Interviewer: What surface does this 87-residue minibinder cover?

Designer: A largely hydrophobic patch of strands and neighbouring helices on a 3-oxoacyl-[acyl-carrier-protein] synthase III C-terminal domain-containing protein from Mucilaginibacter. All structures and binding effects here are computed, not measured.

Interviewer: The target sequence is: MIHQNGKAVFKWAVQQMSQKVLELLEINRMLASELDWIILHSANLRIIEAVAEATGFPLSRMLTSIESFGNTSSASIPLAWDMAAQSGKLRQGNKVLLLGFGGGLTYAGVIIEV

The starting binder is: MKLITELSFEVEDPELREEKEISSKLTEKVKGKDLTEKQLMLVIAHIFYVVALAELIKQGENSDDIIEVEKKLRKVIKEMVKSLENN

Backbone model:
Amino acid sequence: MIHQNGKAVFKWAVQQMSQKVLELLEINRMLASELDWIILHSANLRIIEAVAEATGFPLSRMLTSIESFGNTSSASIPLAWDMAAQSGKLRQGNKVLLLGFGGGLTYAGVIIEV
Amino acid sequence: MKLITELSFEVEDPELREEKEISSKLTEKVKGKDLTEKQLMLVIAHIFYVVALAELIKQGENSDDIIEVEKKLRKVIKEMVKSLENN
């Protein structure tokens, strides 16, 4: 029961997140190659992997806190940012796309320059 | 550090429209300004806390406690913006 619904939710989430990444880039007249990092709010790593594949953005450049902290909902993006900063990944001038979904049509996305 | 884009922000839940407006006004006031890491983290925490509230409301969580936390975060963010404007 839940497994079938989970597959549909998974595909929908990947499609929506991938589309919004591309839309945010287009609105701001940026190429994906100009991004240094992407941070997605996600309930699991499989969604992040599928979005990387769908957008063509390298998985190695997608930051996450899921493995360290589990599902921390509203805190997942700030935590992933902090972990990347502490590990020295964030360099002055880097461009970072942040995107989070709250379900349905609710989402927020911004691009930050370090 | 800087927000270099307009906030792309949609909110489905009418209970969160005021929070969306606050986030939109906040990003407008700070866009292009050089923020410290702490200031940037507060801005992104506020923005994505609204997204997290929407997710919890859809799951049937009690929104009163969550909205109370958002009100406290909102107050801290407003104080930060006011400090930036006095520079």

How do they fit together?

Designer: The binder's opening loop and strand pair with a target strand, while its second helix lies across the patch. Each round mutates the incumbent, the best binder so far, and is compared with it.

Interviewer: What does V51T do?

Designer: Predicted affinity is about unchanged, so the starting design stays. In the second helix, Val51 touches target Phe101, Tyr107 and Ala108. Threonine, similar in size but polar, meets Thr106 and Tyr107.

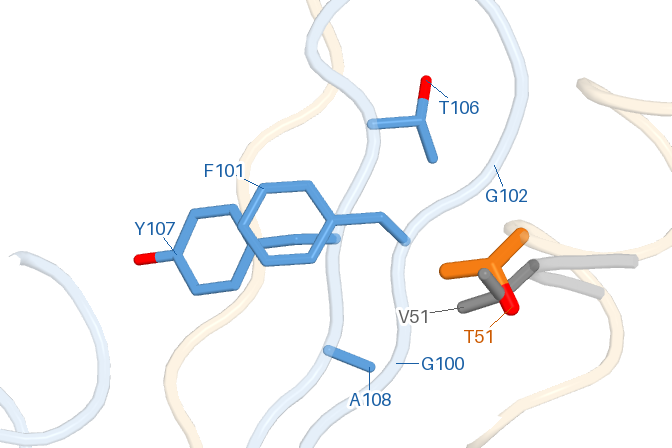
V51T near target Phe101, Thr106 and Tyr107, with the old side chain gray, the new orange and target residues blue. The close-ups each come from a single predicted structure, whose polar contacts are dashed; some don't hold up in repeat predictions, and the text doesn't count them.

Interviewer: And I4R/E12N/I47F?

Designer: Predicted affinity decreases. In the opening loop, Ile4 rests against target Lys95, Ile111 and Glu113. Arginine keeps Ile111 but brings a positive charge near Lys95. Repulsion is plausible, though the other mutations may contribute.

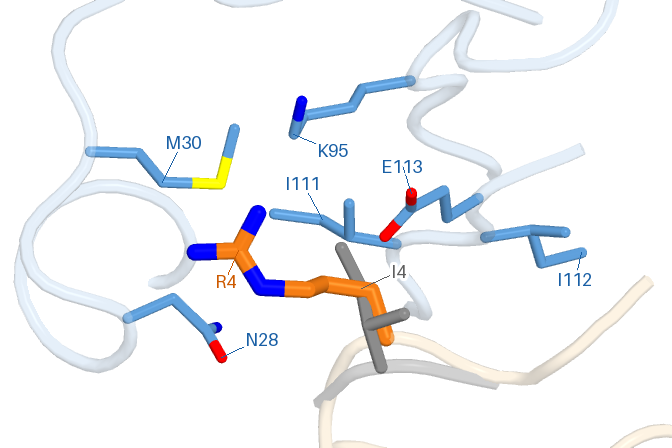
I4R beside target Lys95, Ile111 and Glu113.

Interviewer: What about E6D/F9M/I57L?

Designer: This is a better predicted binder and becomes the incumbent. On the binder's strand, Met9 keeps phenylalanine's contact with target Ala108 but loses Tyr107. Binder position 6 still only grazes the target, and 57 makes no lasting contact. The contacts don't explain the gain.

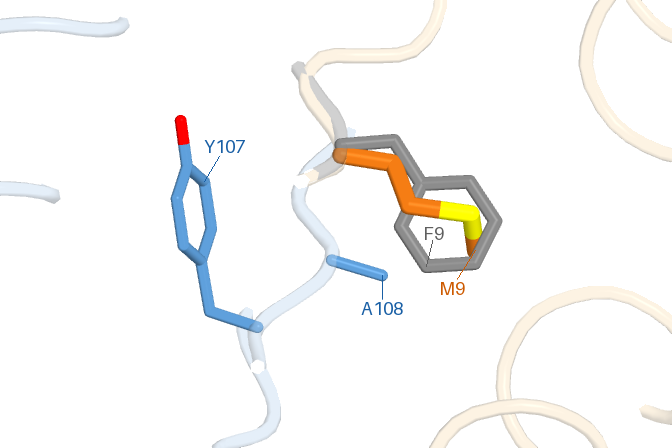
F9M beside target Tyr107 and Ala108.

Interviewer: How does K2R/E10N/V11F fare?

Designer: It is a poorer predicted binder. Asn10 adds a hydrogen bond to target Leu105, and Phe11 leans on target Thr106. However, binder Ser8 and Glu12 lose hydrogen bonds to target Tyr107 and Thr106, which may outweigh those additions.

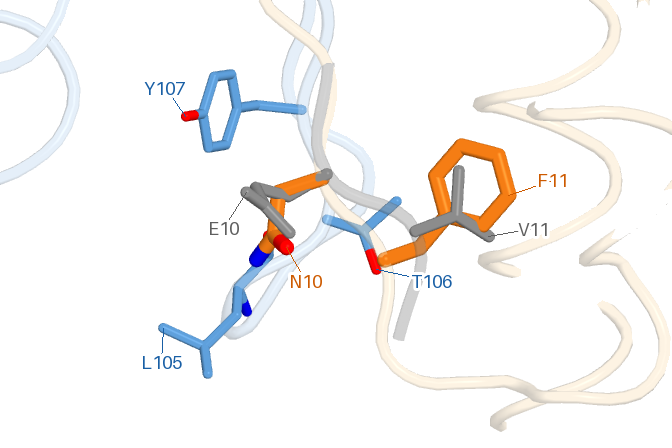
E10N/V11F beside target Leu105, Thr106 and Tyr107.

Interviewer: What happens with M41R?

Designer: Predicted affinity increases, and the mutation is carried forward. Methionine in the second helix lies against target Trp81, whereas arginine reaches Pro78 and forms a salt bridge with Asp82. Binder Glu37 also no longer sits close to that aspartate, so better charge matching probably explains the gain.

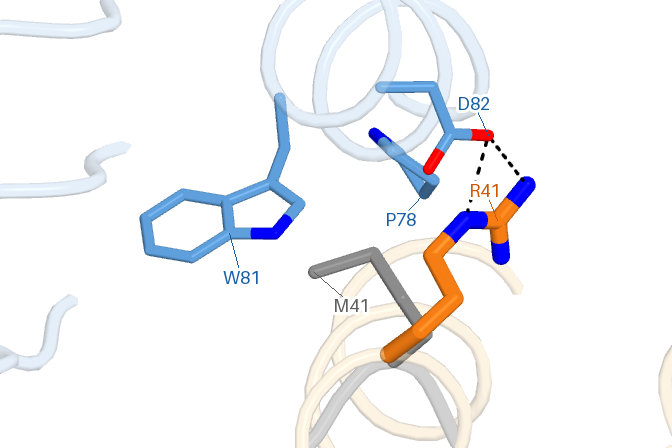
M41R beside target Pro78, Trp81 and Asp82.

Interviewer: And E10Y/Y49P/A52L?

Designer: Predicted affinity decreases. Tyr10 gains contact with target Leu105, but Pro49 gives up target Ala75 and Pro78, and Leu52 also loses Ala75. Proline may disturb the second helix too, since it cannot donate a backbone hydrogen bond.

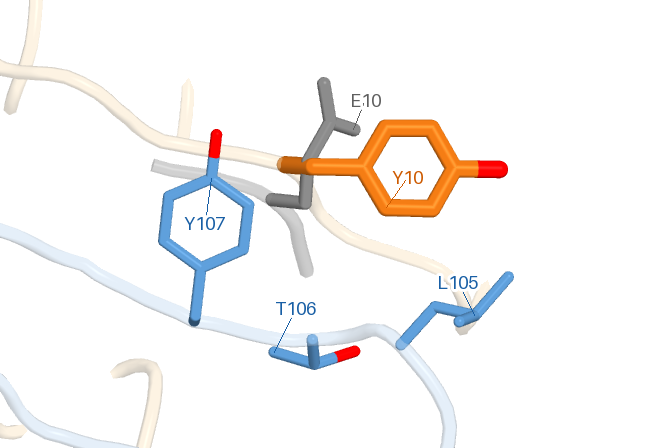
E10Y beside target Leu105, Thr106 and Tyr107.

Interviewer: What comes of I47L/F48I/A54S?

Designer: A much poorer predicted binder. From the second helix, Phe48 nestles among target Ile77, Pro78, Leu98, Leu99, Gly100 and Ala108. Isoleucine reaches only His41 and Pro78. Binder Leu47 and Ser54 gain contacts, so the vacated pocket is the likeliest cause, though it isn't isolated.

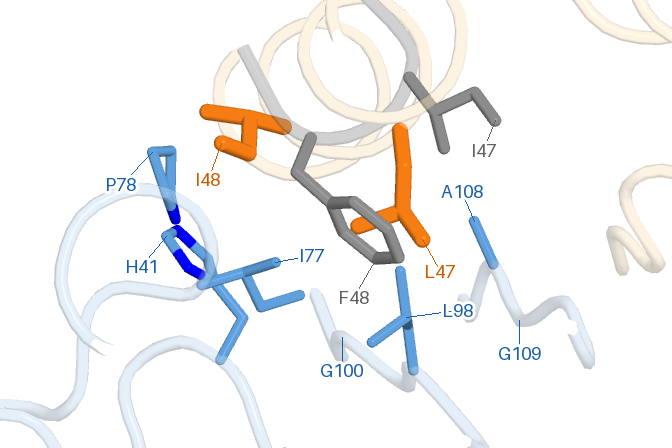
I47L/F48I near target His41, Pro78, Leu98 and Ala108.

Interviewer: How about D6S/L7M/E12D?

Designer: Predicted affinity decreases with these loop mutations. Met7 gains contact with target Val110, and Asp12 adds contacts with target Leu105 and Thr106. Binder Thr5 trades its hydrogen bond to target Ile111 for one to Asn28. No clear cause emerges.

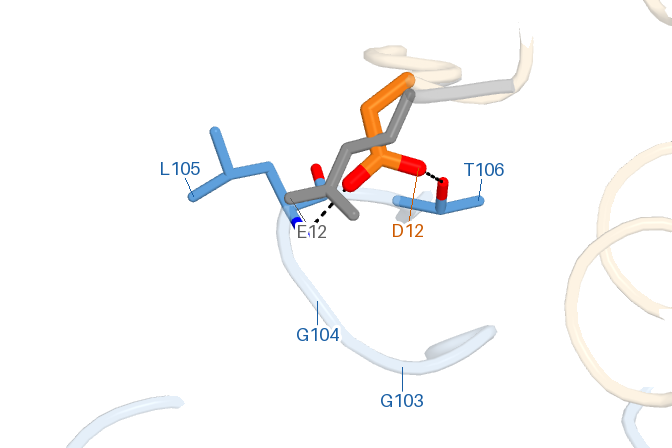
E12D beside target Leu105 and Thr106.

Interviewer: And L7M alone?

Designer: It too is a poorer predicted binder, so it may account for the previous round's loss. Leucine only brushes the target strand, while methionine settles against Val110 there. That added contact leaves the decline unexplained.

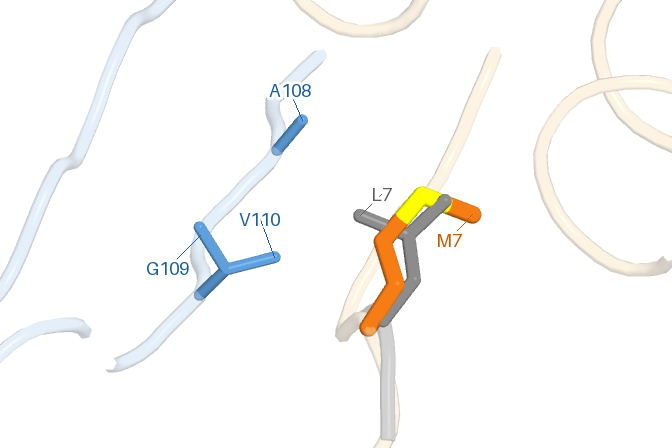
L7M beside target Ala108, Gly109 and Val110.

Interviewer: What does S8V/F48M/V51I do?

Designer: Predicted affinity decreases sharply. Val8 lacks the hydroxyl that bonds to target Tyr107, and Met48 touches only target His41 and Pro78. Ile51 spreads over target Gly100, Phe101, Gly102 and Thr106, apparently without compensating.

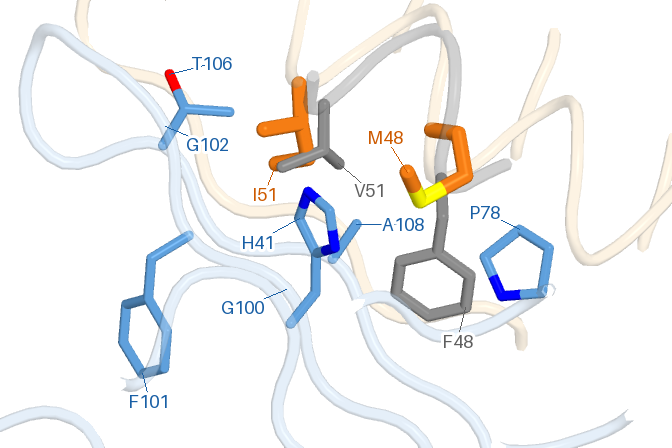
F48M/V51I near target His41, Pro78, Gly100 and Phe101.

Interviewer: And F48Y/A52Q/A54Y?

Designer: The result is a far poorer predicted binder. Tyr48 gives up the pocket contacts and hydrogen-bonds to the backbone of target Ser74, suggesting that a hydroxyl suits the nonpolar pocket badly. Gln52 also loses target Ser74 and Ala75, so the blame may be shared.

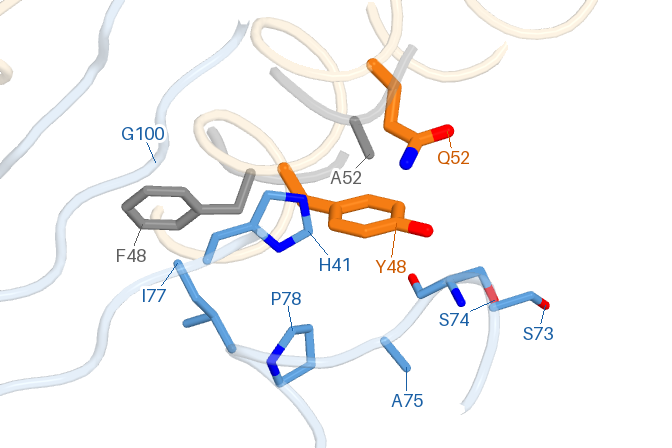
F48Y/A52Q near target Ser74, Ala75, Ile77 and Pro78.

Interviewer: What about I44F?

Designer: Predicted affinity decreases. In the second helix, Ile44 fits among target Pro78, Trp81, Leu98 and Ile112. Phenylalanine exchanges Ile112 for Ile77, the binder shifts, and its strand loses contacts. The ring is probably too bulky here.

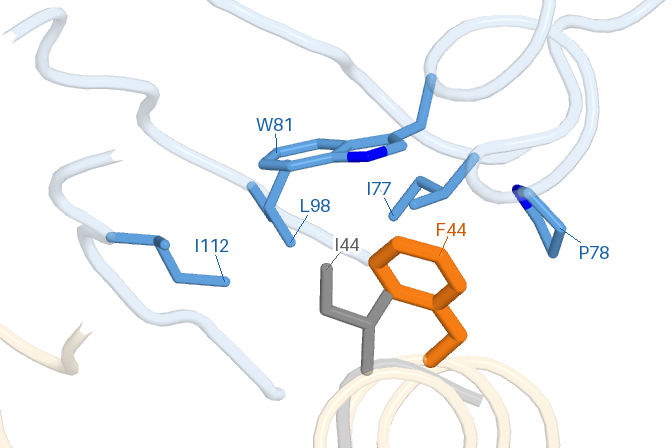
I44F among target Ile77, Pro78, Trp81, Leu98 and Ile112.

Interviewer: How does D6L/E10D/I44V fare?

Designer: There is a large decrease in predicted affinity. The smaller Val44 retains only target Pro78, and Asp10 loses its backbone pairing with target Tyr107. Looser helix packing and weaker strand pairing could both contribute.

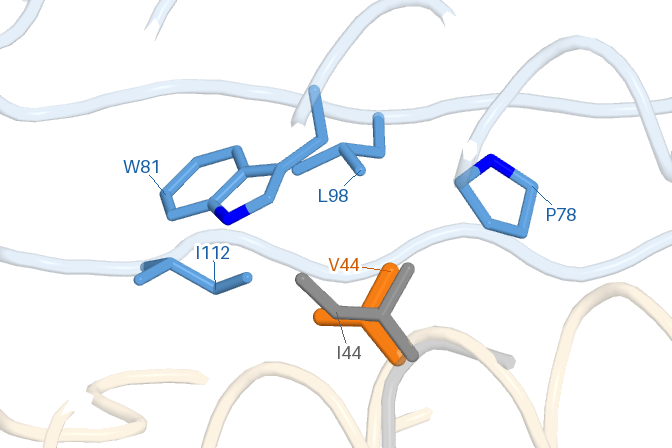
I44V among target Pro78, Trp81, Leu98 and Ile112.

Interviewer: And V50Q?

Designer: It makes a poorer predicted binder. Neither residue has a persistent target contact, so the effect may be indirect. Along the same helix, Ala52 loses target Ser74 and Lys58 loses target Gly103.

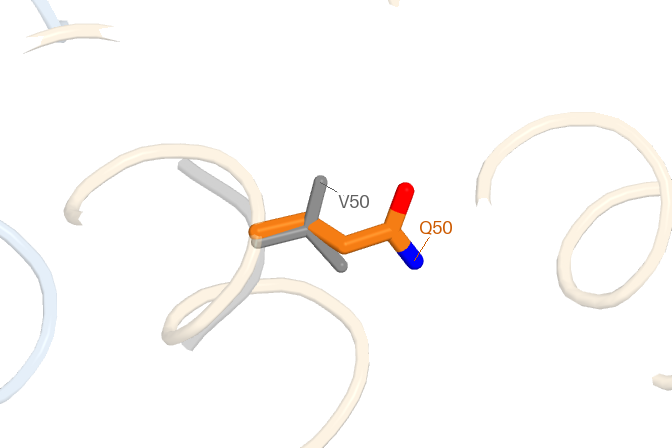
V50Q, with no target residue close enough to draw.

Interviewer: What happens with L3A?

Designer: Predicted affinity decreases. In the opening loop, Leu3 covers target Val110 and Ile112, and alanine seems too short to do so. It gains a backbone hydrogen bond to target Glu113, but binder Lys2 and Ile4 lose their backbone pairing.

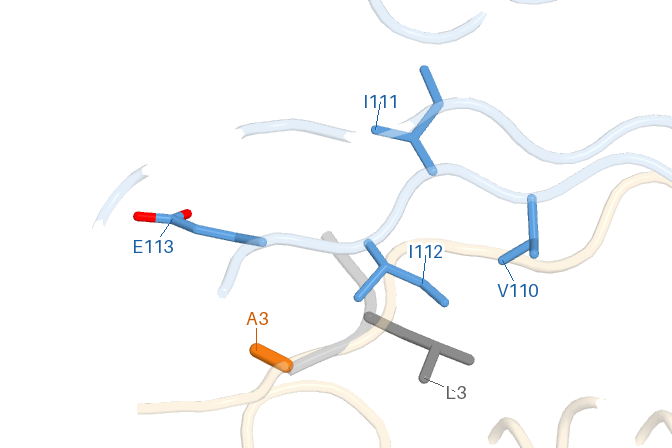
L3A beside target Val110, Ile112 and Glu113.

Interviewer: What about L7M/E19V/F48K?

Designer: That is a much poorer predicted binder. Lys48 merely grazes target Pro78, plausibly because burying a charge in the pocket is costly. Binder position 19 stays off the interface, while L7M is already unfavorable alone.

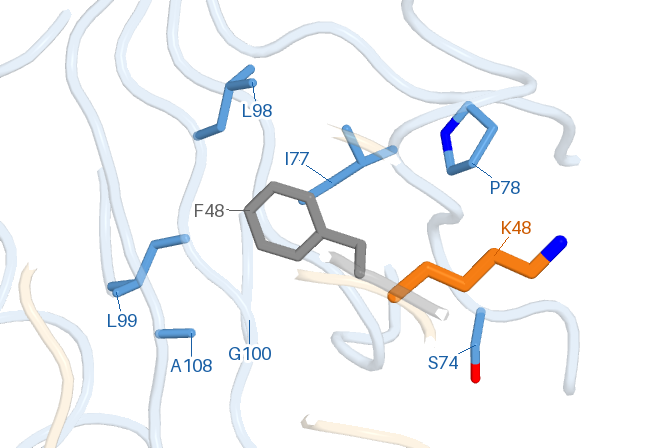
F48K near target Ile77, Pro78, Leu98 and Ala108.

Interviewer: And L7F/E10D/R41F?

Designer: Predicted affinity decreases steeply. Phe41 still touches target Pro78 and Asp82 but cannot form the salt bridge. Phe7 meets target Val110, while binder Leu3 loses target Ile112. Both the lost charge pair and the rearranged loop may matter.

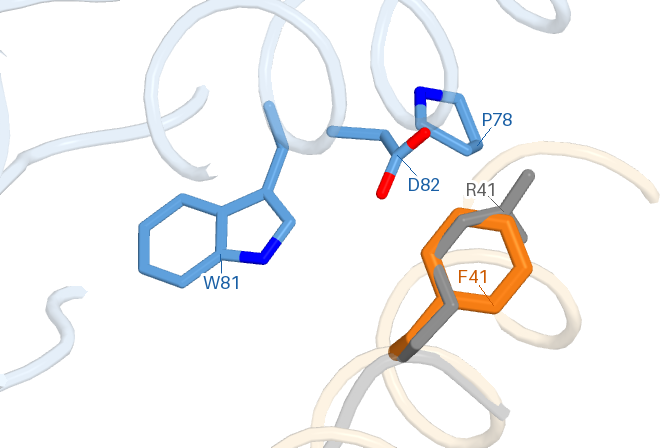
R41F beside target Pro78, Trp81 and Asp82.

Interviewer: What does V51T do on the present incumbent?

Designer: Here it gives a far poorer predicted binder. Threonine keeps target Phe101 but trades Ser74 and Ala108 for Tyr107, which loses its hydrogen bond with binder Ser8. The same mutation is neutral in the starting design, so its cost seems to depend on the surrounding sequence.

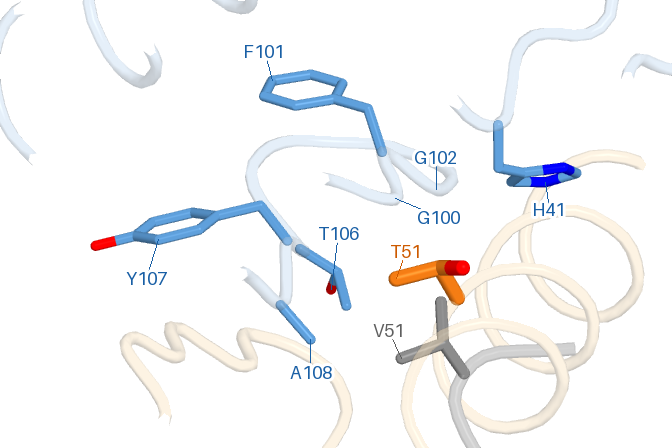
V51T near target Phe101, Tyr107 and Ala108.

Interviewer: And D6E?

Designer: Predicted affinity holds about steady, and the incumbent stays. Both acidic side chains only skim target Asn28, Gly109 and Val110, which may be why length matters little at this loop position.

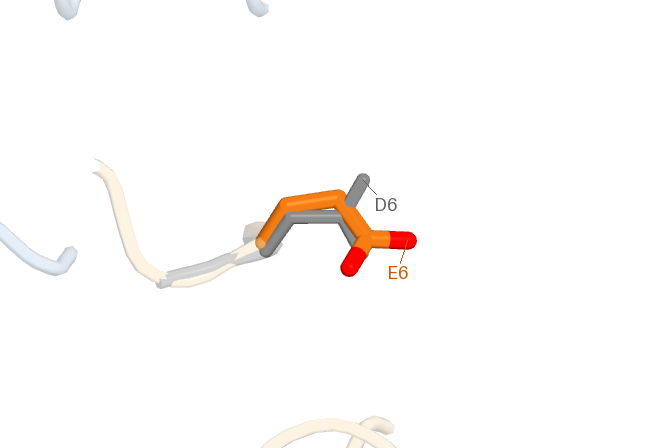
D6E, with no target residue close enough to draw.

Interviewer: Which design is best overall?

Designer: The one carrying E6D/F9M/M41R/I57L, a far better predicted binder than the start, with a confidently modelled interface.

Its sequence is: MKLITDLSMEVEDPELREEKEISSKLTEKVKGKDLTEKQLRLVIAHIFYVVALAELLKQGENSDDIIEVEKKLRKVIKEMVKSLENN

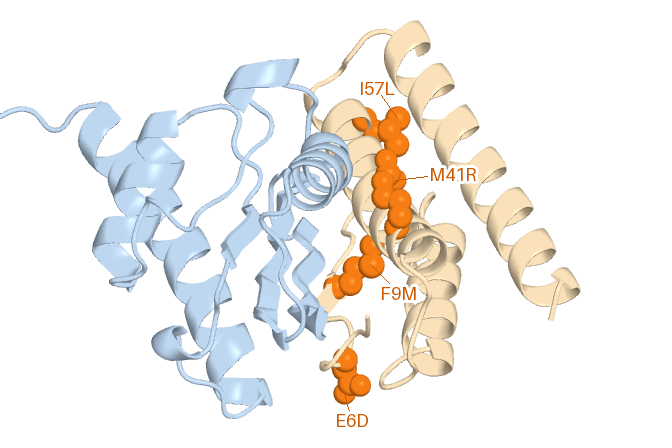
The final complex, with the target pale blue, the binder pale orange and side chains that differ from the start as orange spheres.

Interviewer: So what does this target want from a binder?

Designer: On the second helix, the predictions favor arginine at 41, opposite target Asp82, and a medium-sized hydrophobic residue at 44, where isoleucine fits. They favor phenylalanine at 48, filling the pocket around target Ile77 and Leu98, though every replacement comes with other mutations. Valines at 50 and 51 are worth keeping, as probably are Tyr49 and a small residue at 52.

Along the target's strand, they favor continued backbone pairing, with binder Leu3 and Ile4 supplying hydrophobic cover, leucine at 7, and the hydroxyl of Ser8 reaching target Tyr107. Binder position 6 accepts either acidic residue.

They argue against a ring at 44 and, less directly, against positive charge near target Lys95, proline within the second helix, and polar groups at 48. Extra contacts at the edges are no reason to give up the central packing, the salt bridge or the strand pairing.